A nanobody against a Vibrio cell wall endopeptidase

The surface this nanobody covers on a Vibrio cell wall endopeptidase is built from strands and neighboring loops. The strands present a patch of hydrophobic side chains with charged residues around it, and the loops add a largely polar rim. All the structures here are computed, and every gain or loss in binding is a prediction, with no measurement behind it.

The target sequence, which may be one domain of the enzyme: MDGLAKQRGKLPWPIKGRVLHSYGSTQGGQADWKGMVINANYEQPVKAVYPGKVVFADYLRGYGLVMLIDHGKGDMTLYGYNQVLTKKEGDKVTAGETIALAGDTGGQSRASVYFELRRNSRTENPQRWLTR

The starting nanobody: EVQLVESGGGLVQAGGSLRLSCVASGIPFGQFFFAWYRQPPGNERDWVATILRYYESYADSVKGRFTVSRDNAKNTLYLQMNSLEPEDTATYYCWDEITDIWGQGTLVTVSS

This is the structural model for those sequences.
Amino acid sequence: MDGLAKQRGKLPWPIKGRVLHSYGSTQGGQADWKGMVINANYEQPVKAVYPGKVVFADYLRGYGLVMLIDHGKGDMTLYGYNQVLTKKEGDKVTAGETIALAGDTGGQSRASVYFELRRNSRTENPQRWLTR
Amino acid sequence: EVQLVESGGGLVQAGGSLRLSCVASGIPFGQFFFAWYRQPPGNERDWVATILRYYESYADSVKGRFTVSRDNAKNTLYLQMNSLEPEDTATYYCWDEITDIWGQGTLVTVSS
Repeated sequence: MDGLAKQRGKLPWPIKGRVLHSYGSTQGGQADWKGMVINANYEQPVKAVYPGKVVFADYLRGYGLVMLIDHGKGDMTLYGYNQVLTKKEGDKVTAGETIALAGDTGGQSRASVYFELRRNSRTENPQRWLTR
Repeated sequence: EVQLVESGGGLVQAGGSLRLSCVASGIPFGQFFFAWYRQPPGNERDWVATILRYYESYADSVKGRFTVSRDNAKNTLYLQMNSLEPEDTATYYCWDEITDIWGQGTLVTVSS
């Protein structure tokens, strides 16, 4: 797996919806958002943005039910707040494949998807990687 | 309070081995991203390895030579470094993603 390096501005969206919170905006208190939050309908399909391997599929404090996909070279995408996870750790996925159903397990008042993009374990602004 | 304390650094001959430890307090390891980074003299911090539950990944420069592992009962993260080269000389840091906390670092010097 060759990672995401060549995919800036080219990744499909994990779900179609309005951006509710942008990377780097204030999350309340003293923290900034380390990902983006995209509006969703309850149980709307959440899609992998790039091929990879599922390396975490469980509850994670602060993220709700999480799908984490390794794309190689230290590059990963994280999909949080899900109601249902439809893949398991070890599964290989393709771009556009449904990996979860959107929900509110992050404690938010409406269904949404939390989306992170990580390079070498550190988050980046995922919207710079997604298509316009 | 979360704290990370690295240890195990020192002076070693090229080709040698060291095992670094990172002891965490104030947070259990079981659900968190942990990583090793290193900072060569006069350079930026570089990513070395990541561990999460059953998953590990490595920078290309250390693949096959370094192994990350953990002991959740001891809240300790390890970095086993084999076949050390002078370019591995750096201060090594562990990092906890949830708290965004770094340890104080442990110096590794590899002599030729």

Residues are numbered sequentially along each chain, without an antibody numbering scheme. Each trial makes one or more substitutions in the template, meaning the best design up to that point, and is compared with it.

The first trial, T50N/R53I in CDR2, is predicted to hurt binding. In the template, the binder's Thr50 hydrogen bonds to target Ser121, and its Arg53 forms salt bridges with target Asp58 and Glu89. Isoleucine cannot pair with those acids, and asparagine changes the reach of the hydrogen-bonding group. Either could matter, but the variant cannot be placed reliably on the target, so its contacts are unknown. The template stays.

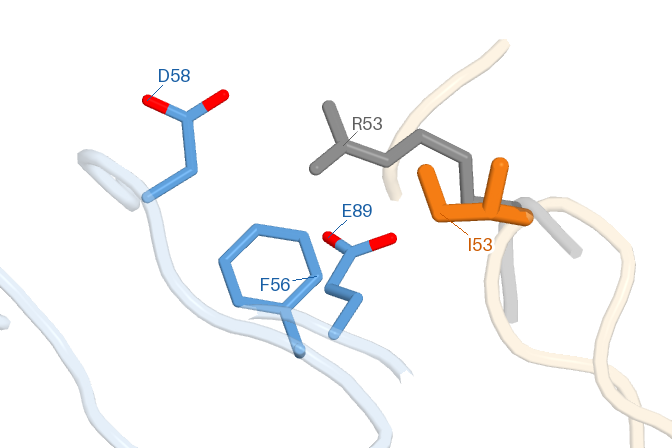
R53I near target Phe56, Asp58 and Glu89, with the variant laid onto the earlier pose, the old side chain in gray, the new one in orange and target residues in blue. Only one of the repeated predictions is pictured each time, with dashes for its possible hydrogen bonds; the text follows the consensus of the predictions, so the two can differ.

With G30N in CDR1, engagement with the target likely remains steady. Neither glycine nor asparagine makes a lasting contact here. Elsewhere, the binder's Phe33 and Ile98 pick up target Leu60, while Phe33 stops leaning on target Arg118 and binder Trp95 leaves target Ser121 and Arg122. These shifts may roughly cancel, and the substitution is not kept.

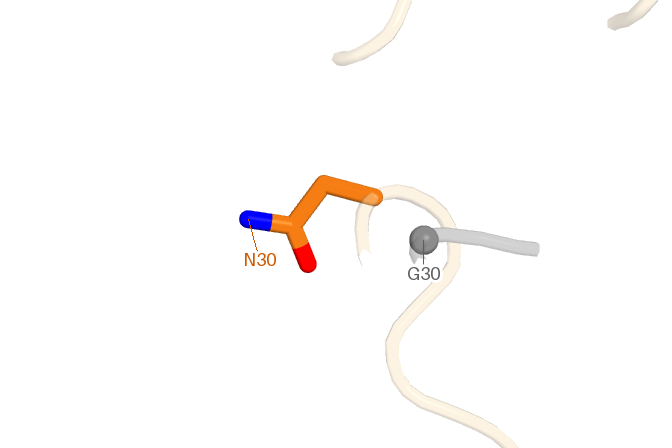
G30N, with no target residue close enough to draw.

For S57D in CDR2, the predicted effect on binding is unfavorable. The binder's Ser57 has no stable contact to lose, and the variant has no dependable docked position. An added negative charge may be unwelcome on this acid-bearing surface, though no contact here shows that. The template is unchanged.

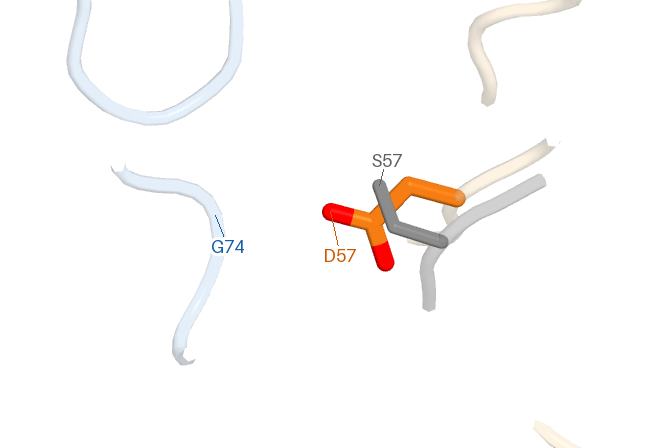
S57D beside target Gly74.

The Y54R/Y55F change in CDR2 is predicted to help binding. The binder's Tyr54 only grazes target Glu89, and Arg54 finds no regular partner. Next door, Tyr55 lies against target Val55, Asp70 and Met76 and hydrogen bonds to Asp70. Phe55 gives up that bond but keeps Val55 and Met76, which suggests the ring matters more than the hydroxyl. Neither substitution can be credited alone, and both enter the template.

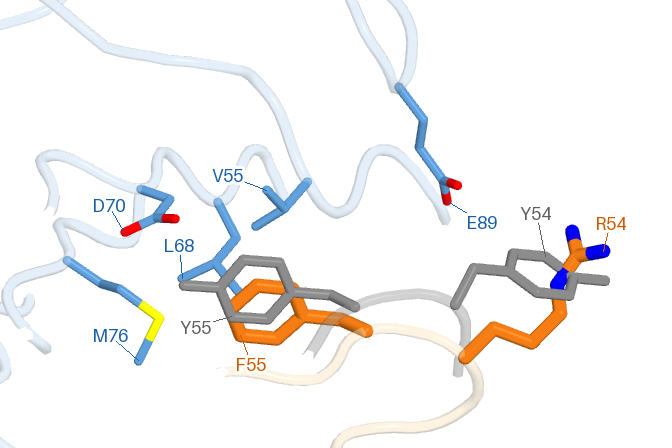
Y54R/Y55F with target Val55, Leu68, Asp70, Met76 and Glu89.

With Q31K in CDR1, engagement likely fades. The binder's Gln31 brushes target Leu60 and Arg61, whereas lysine brushes only Leu60. A positive charge near Arg61 could be the problem, although such faint contacts are thin evidence. Gln31 stays.

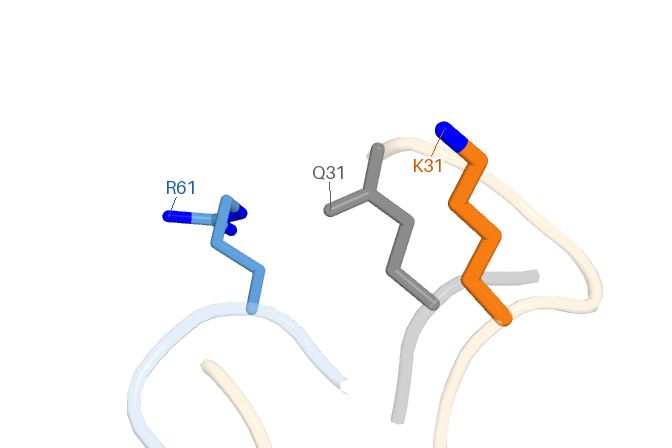
Q31K beside target Arg61.

For F33Y, also in CDR1, the computed verdict is unfavorable. The binder's Phe33 rests against target Leu68 and Arg118. Tyrosine keeps Arg118 but trades Leu68 for Met76, perhaps because its polar hydroxyl pushes the ring away from the leucine. The template keeps phenylalanine.

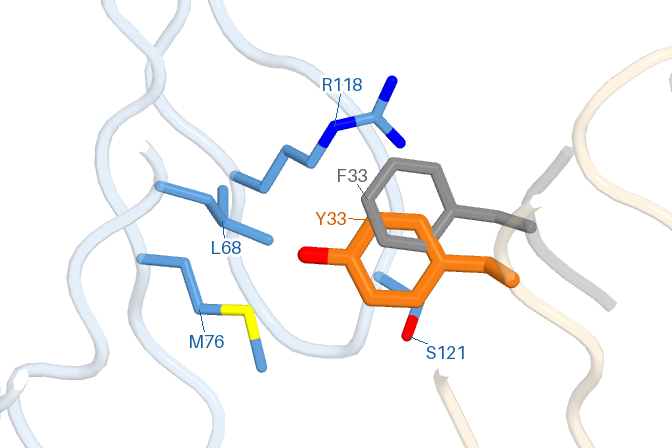
F33Y with target Leu68, Met76, Arg118 and Ser121.

The F33Y/W95Y change, which adds a CDR3 substitution, is predicted to be neutral for binding. The binder's Tyr33 again lacks target Leu68, but now meets Leu60 and hydrogen bonds to Arg118. Where binder Trp95 lies against target Arg122, the smaller Tyr95 only skims target Lys34. The binder's Gln31 gains a backbone hydrogen bond and side-on contact with target Arg61, and its Trp47 reaches target Ser121. Meanwhile, binder Tyr37 loses target Asn120 and Arg122, and binder Asp60 loses its salt bridge to target Lys73. This looks like a rearranged interface with no net benefit, and the pair is not adopted.

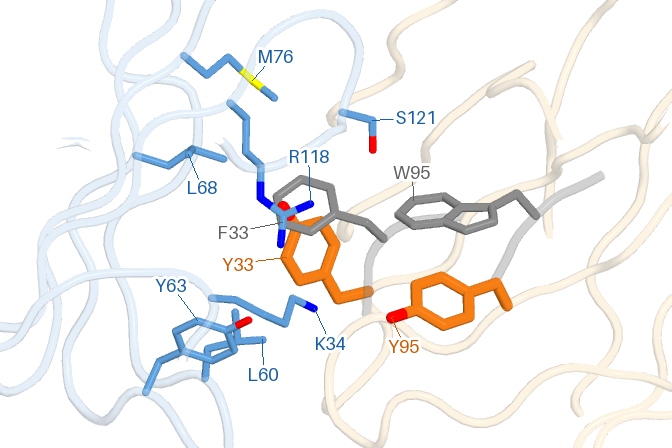
F33Y/W95Y with target Lys34, Leu60, Tyr63, Leu68, Met76, Arg118 and Ser121.

With L52Y in CDR2, engagement likely fades sharply. The binder's Leu52 sits against target Phe56 in the hydrophobic patch. The variant yields no trustworthy arrangement of the complex, so the cause is uncertain, but a long, rigid ring with a polar tip may simply not fit. The template stands.

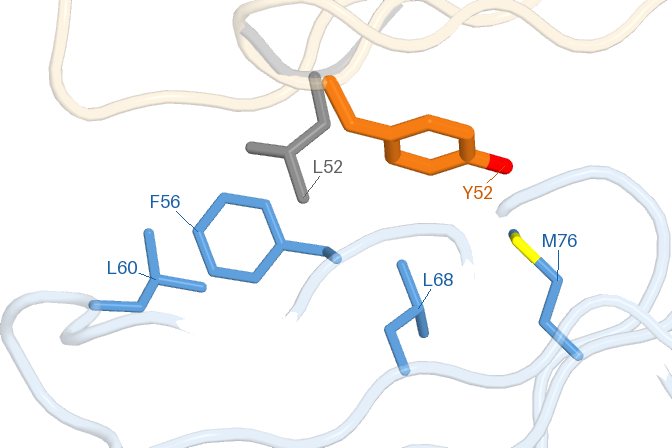
L52Y near target Phe56, Leu60, Leu68 and Met76, with the variant laid onto the earlier pose.

For E97D in CDR3, the prediction is strongly favorable. The binder's Glu97 forms a salt bridge with target Arg118, but also sits close to target Glu116, a like charge. Aspartate, one methylene shorter, keeps the bridge and no longer approaches Glu116. The likely explanation is that it preserves the attraction while easing the repulsion. Asp97 joins the template.

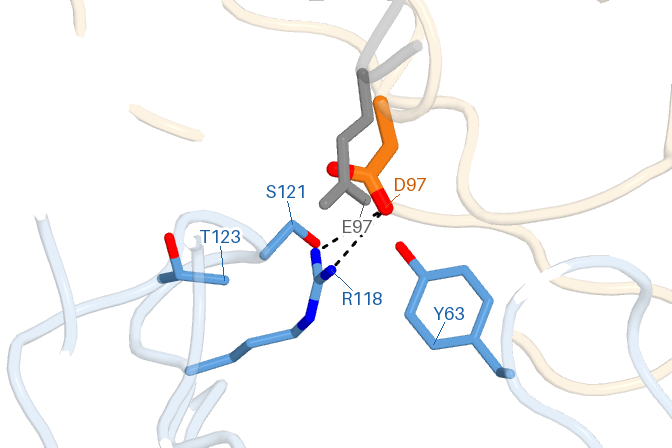
E97D with target Tyr63, Arg118, Ser121 and Thr123.

The L52V change is predicted to help binding. Like leucine, the binder's Val52 contacts target Phe56. The differences appear nearby, as binder Phe32 settles against target Phe56 and Leu68, and binder Phe33 reaches target Ser121. A smaller hydrophobic side chain seems to leave room for these rings to close in, which also fits the poor predicted showing of tyrosine here. Val52 is carried forward.

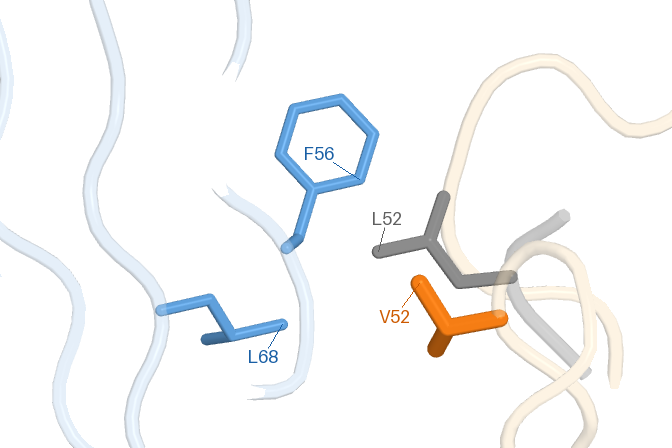
L52V with target Phe56 and Leu68.

With R53A/S57D, engagement likely fades. The binder's Arg53 lies along target Phe56 and Asp58 and pairs with the charges of Asp58 and Glu89, while alanine retains only Phe56. Binder Ser57 lightly touches target Gly74, and its replacement puts a carboxylate near target Asp70. Lost attraction and new repulsion could both contribute, despite a new contact between binder Val52 and target Leu68. Neither substitution is kept.

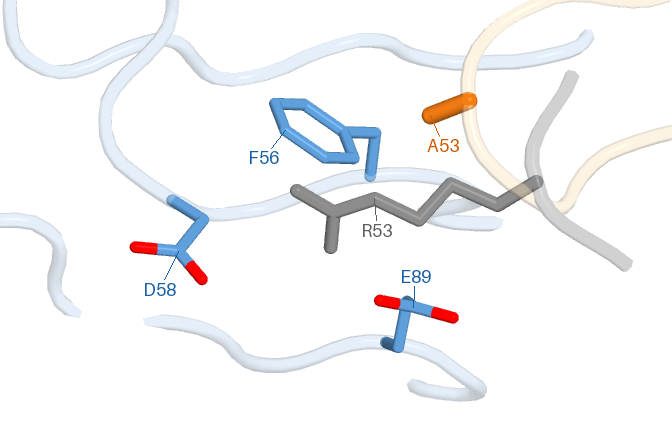
R53A with target Phe56, Asp58 and Glu89.

For R53A alone, the predicted call is unfavorable. The binder's Ala53 again touches only target Phe56, and its Val52 again picks up target Leu68. Removing the arginine is therefore enough to produce a setback, probably because the small hydrophobic gain cannot replace the salt bridges to Asp58 and Glu89. Arg53 remains.

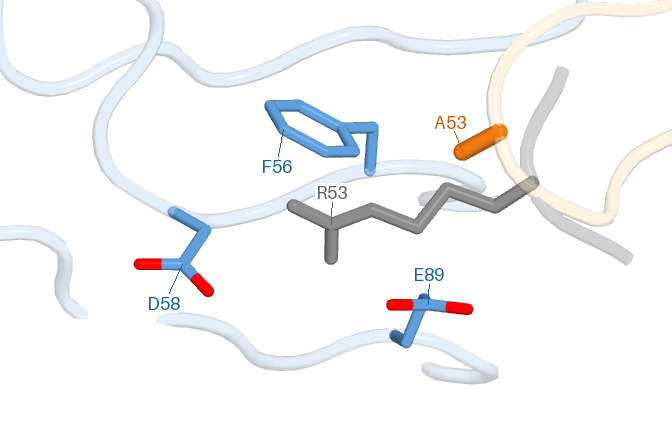
R53A on its own, with target Phe56, Asp58 and Glu89.

The G30N change, now made on the current template, is predicted to hurt binding. The position still has no consistent contact, but the binder's Arg53 loses its close fit against target Asp58 and its salt bridge to Glu89. Glycine permits backbone shapes that other residues find harder, so the effect may travel through the loops. Given the earlier neutral result, any such cost seems to depend on the surrounding sequence. Gly30 stays.

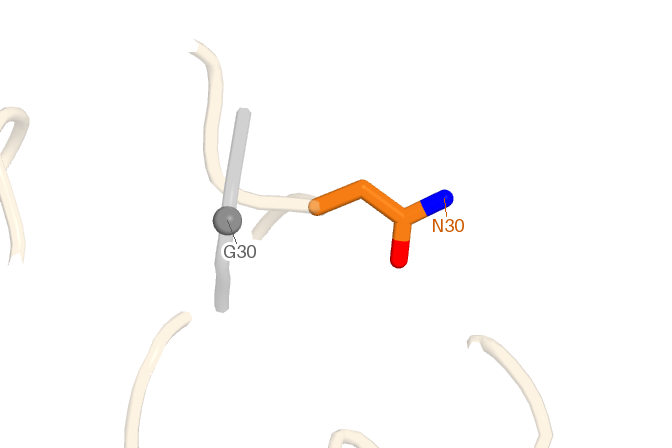
G30N, with the old binder laid onto the new pose and no target residue near enough to draw.

With F34M/I98E, in CDR1 and CDR3, engagement likely remains steady. Binder position 34 has no persistent target contact with either side chain, and Glu98 loses the glancing contact that Ile98 makes with target Tyr63. The binder's Trp102 gains target Arg122, while its Arg53 loses the bridge to target Glu89. The exchange appears about even, and the template does not change.

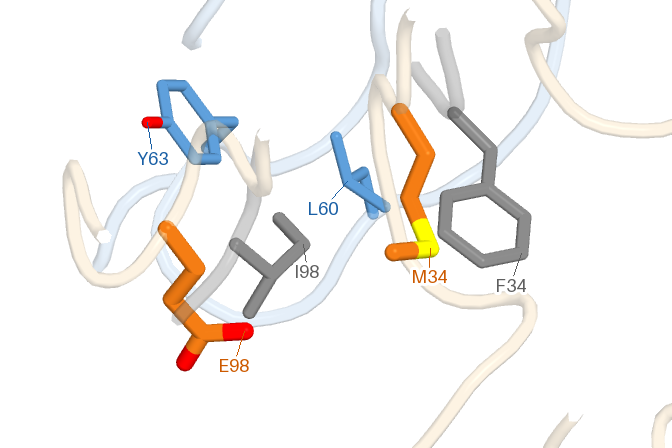
F34M/I98E with target Leu60 and Tyr63.

For F55R, the predicted effect is strongly unfavorable. In this template, the binder's Phe55 nestles against target Val55, Asp70 and Met76. Arginine could in principle pair with Asp70, but the variant cannot be positioned with any certainty. The site plausibly needs a flat ring against its valine and methionine, which both tyrosine and phenylalanine supply. Phe55 is retained.

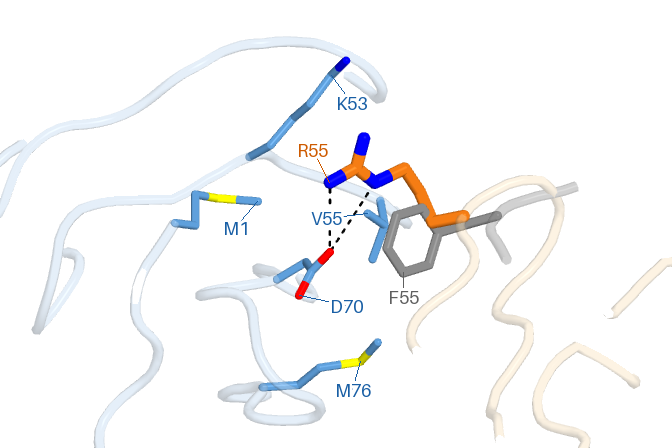
F55R with target Met1, Lys53, Val55, Asp70 and Met76.

The G30N/R53A change is predicted to hurt binding. The binder's Asn30 still finds no partner, and its Ala53 keeps target Phe56 while giving up Asp58 and Glu89. Binder Val52 gains target Leu68 and Met76, but binder Phe33 loses target Ser121. Each substitution is also unfavorable alone on this template, and nothing suggests that they rescue each other. Both are left out.

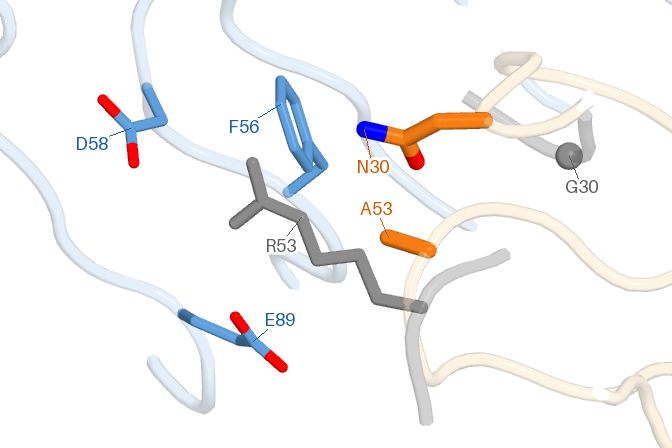
G30N/R53A with target Phe56, Asp58 and Glu89.

The best design overall carries L52V, Y54R, Y55F and E97D. It is predicted to bind far better than the starting nanobody, and its interface is modelled with confidence.

The final sequence: EVQLVESGGGLVQAGGSLRLSCVASGIPFGQFFFAWYRQPPGNERDWVATIVRRFESYADSVKGRFTVSRDNAKNTLYLQMNSLEPEDTATYYCWDDITDIWGQGTLVTVSS

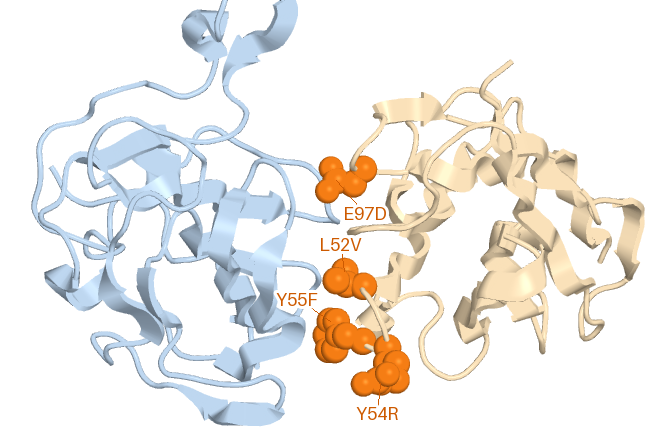
The final complex, with the target in pale blue, the binder in pale orange and side chains that differ from the start as orange spheres.

On this target, the predictions favor a binder that covers the hydrophobic patch with well-fitted nonpolar side chains. The binder's Phe32 lies over target Phe56, Leu60, Leu68 and Leu78, and its Phe33 spans target Leu68, Met76, Arg118 and Ser121. Binder position 52 does best with a small hydrophobe against target Phe56, and position 55 with an aromatic ring against target Val55 and Met76.

Around that patch, they favor matched charges: arginine at binder position 53 for target Asp58 and Glu89, and a short acid at 97 that reaches target Arg118 while staying clear of Glu116. The binder's Asp60 and Asp100 also pair with target Lys73 and Arg122. Its Tyr37, Trp47, Thr50 and Trp95 hold the target loop from Asn120 to Arg122 through hydrogen bonds and close contact, though none of these supporting residues is tested alone.

In the binder, the predictions argue against a bulky ring at 52, arginine at 55, aspartate at 57, lysine at 31, tyrosine at 33 by itself, and removal of Arg53. They also favor leaving Gly30 in place, even though it makes no lasting contact with the target.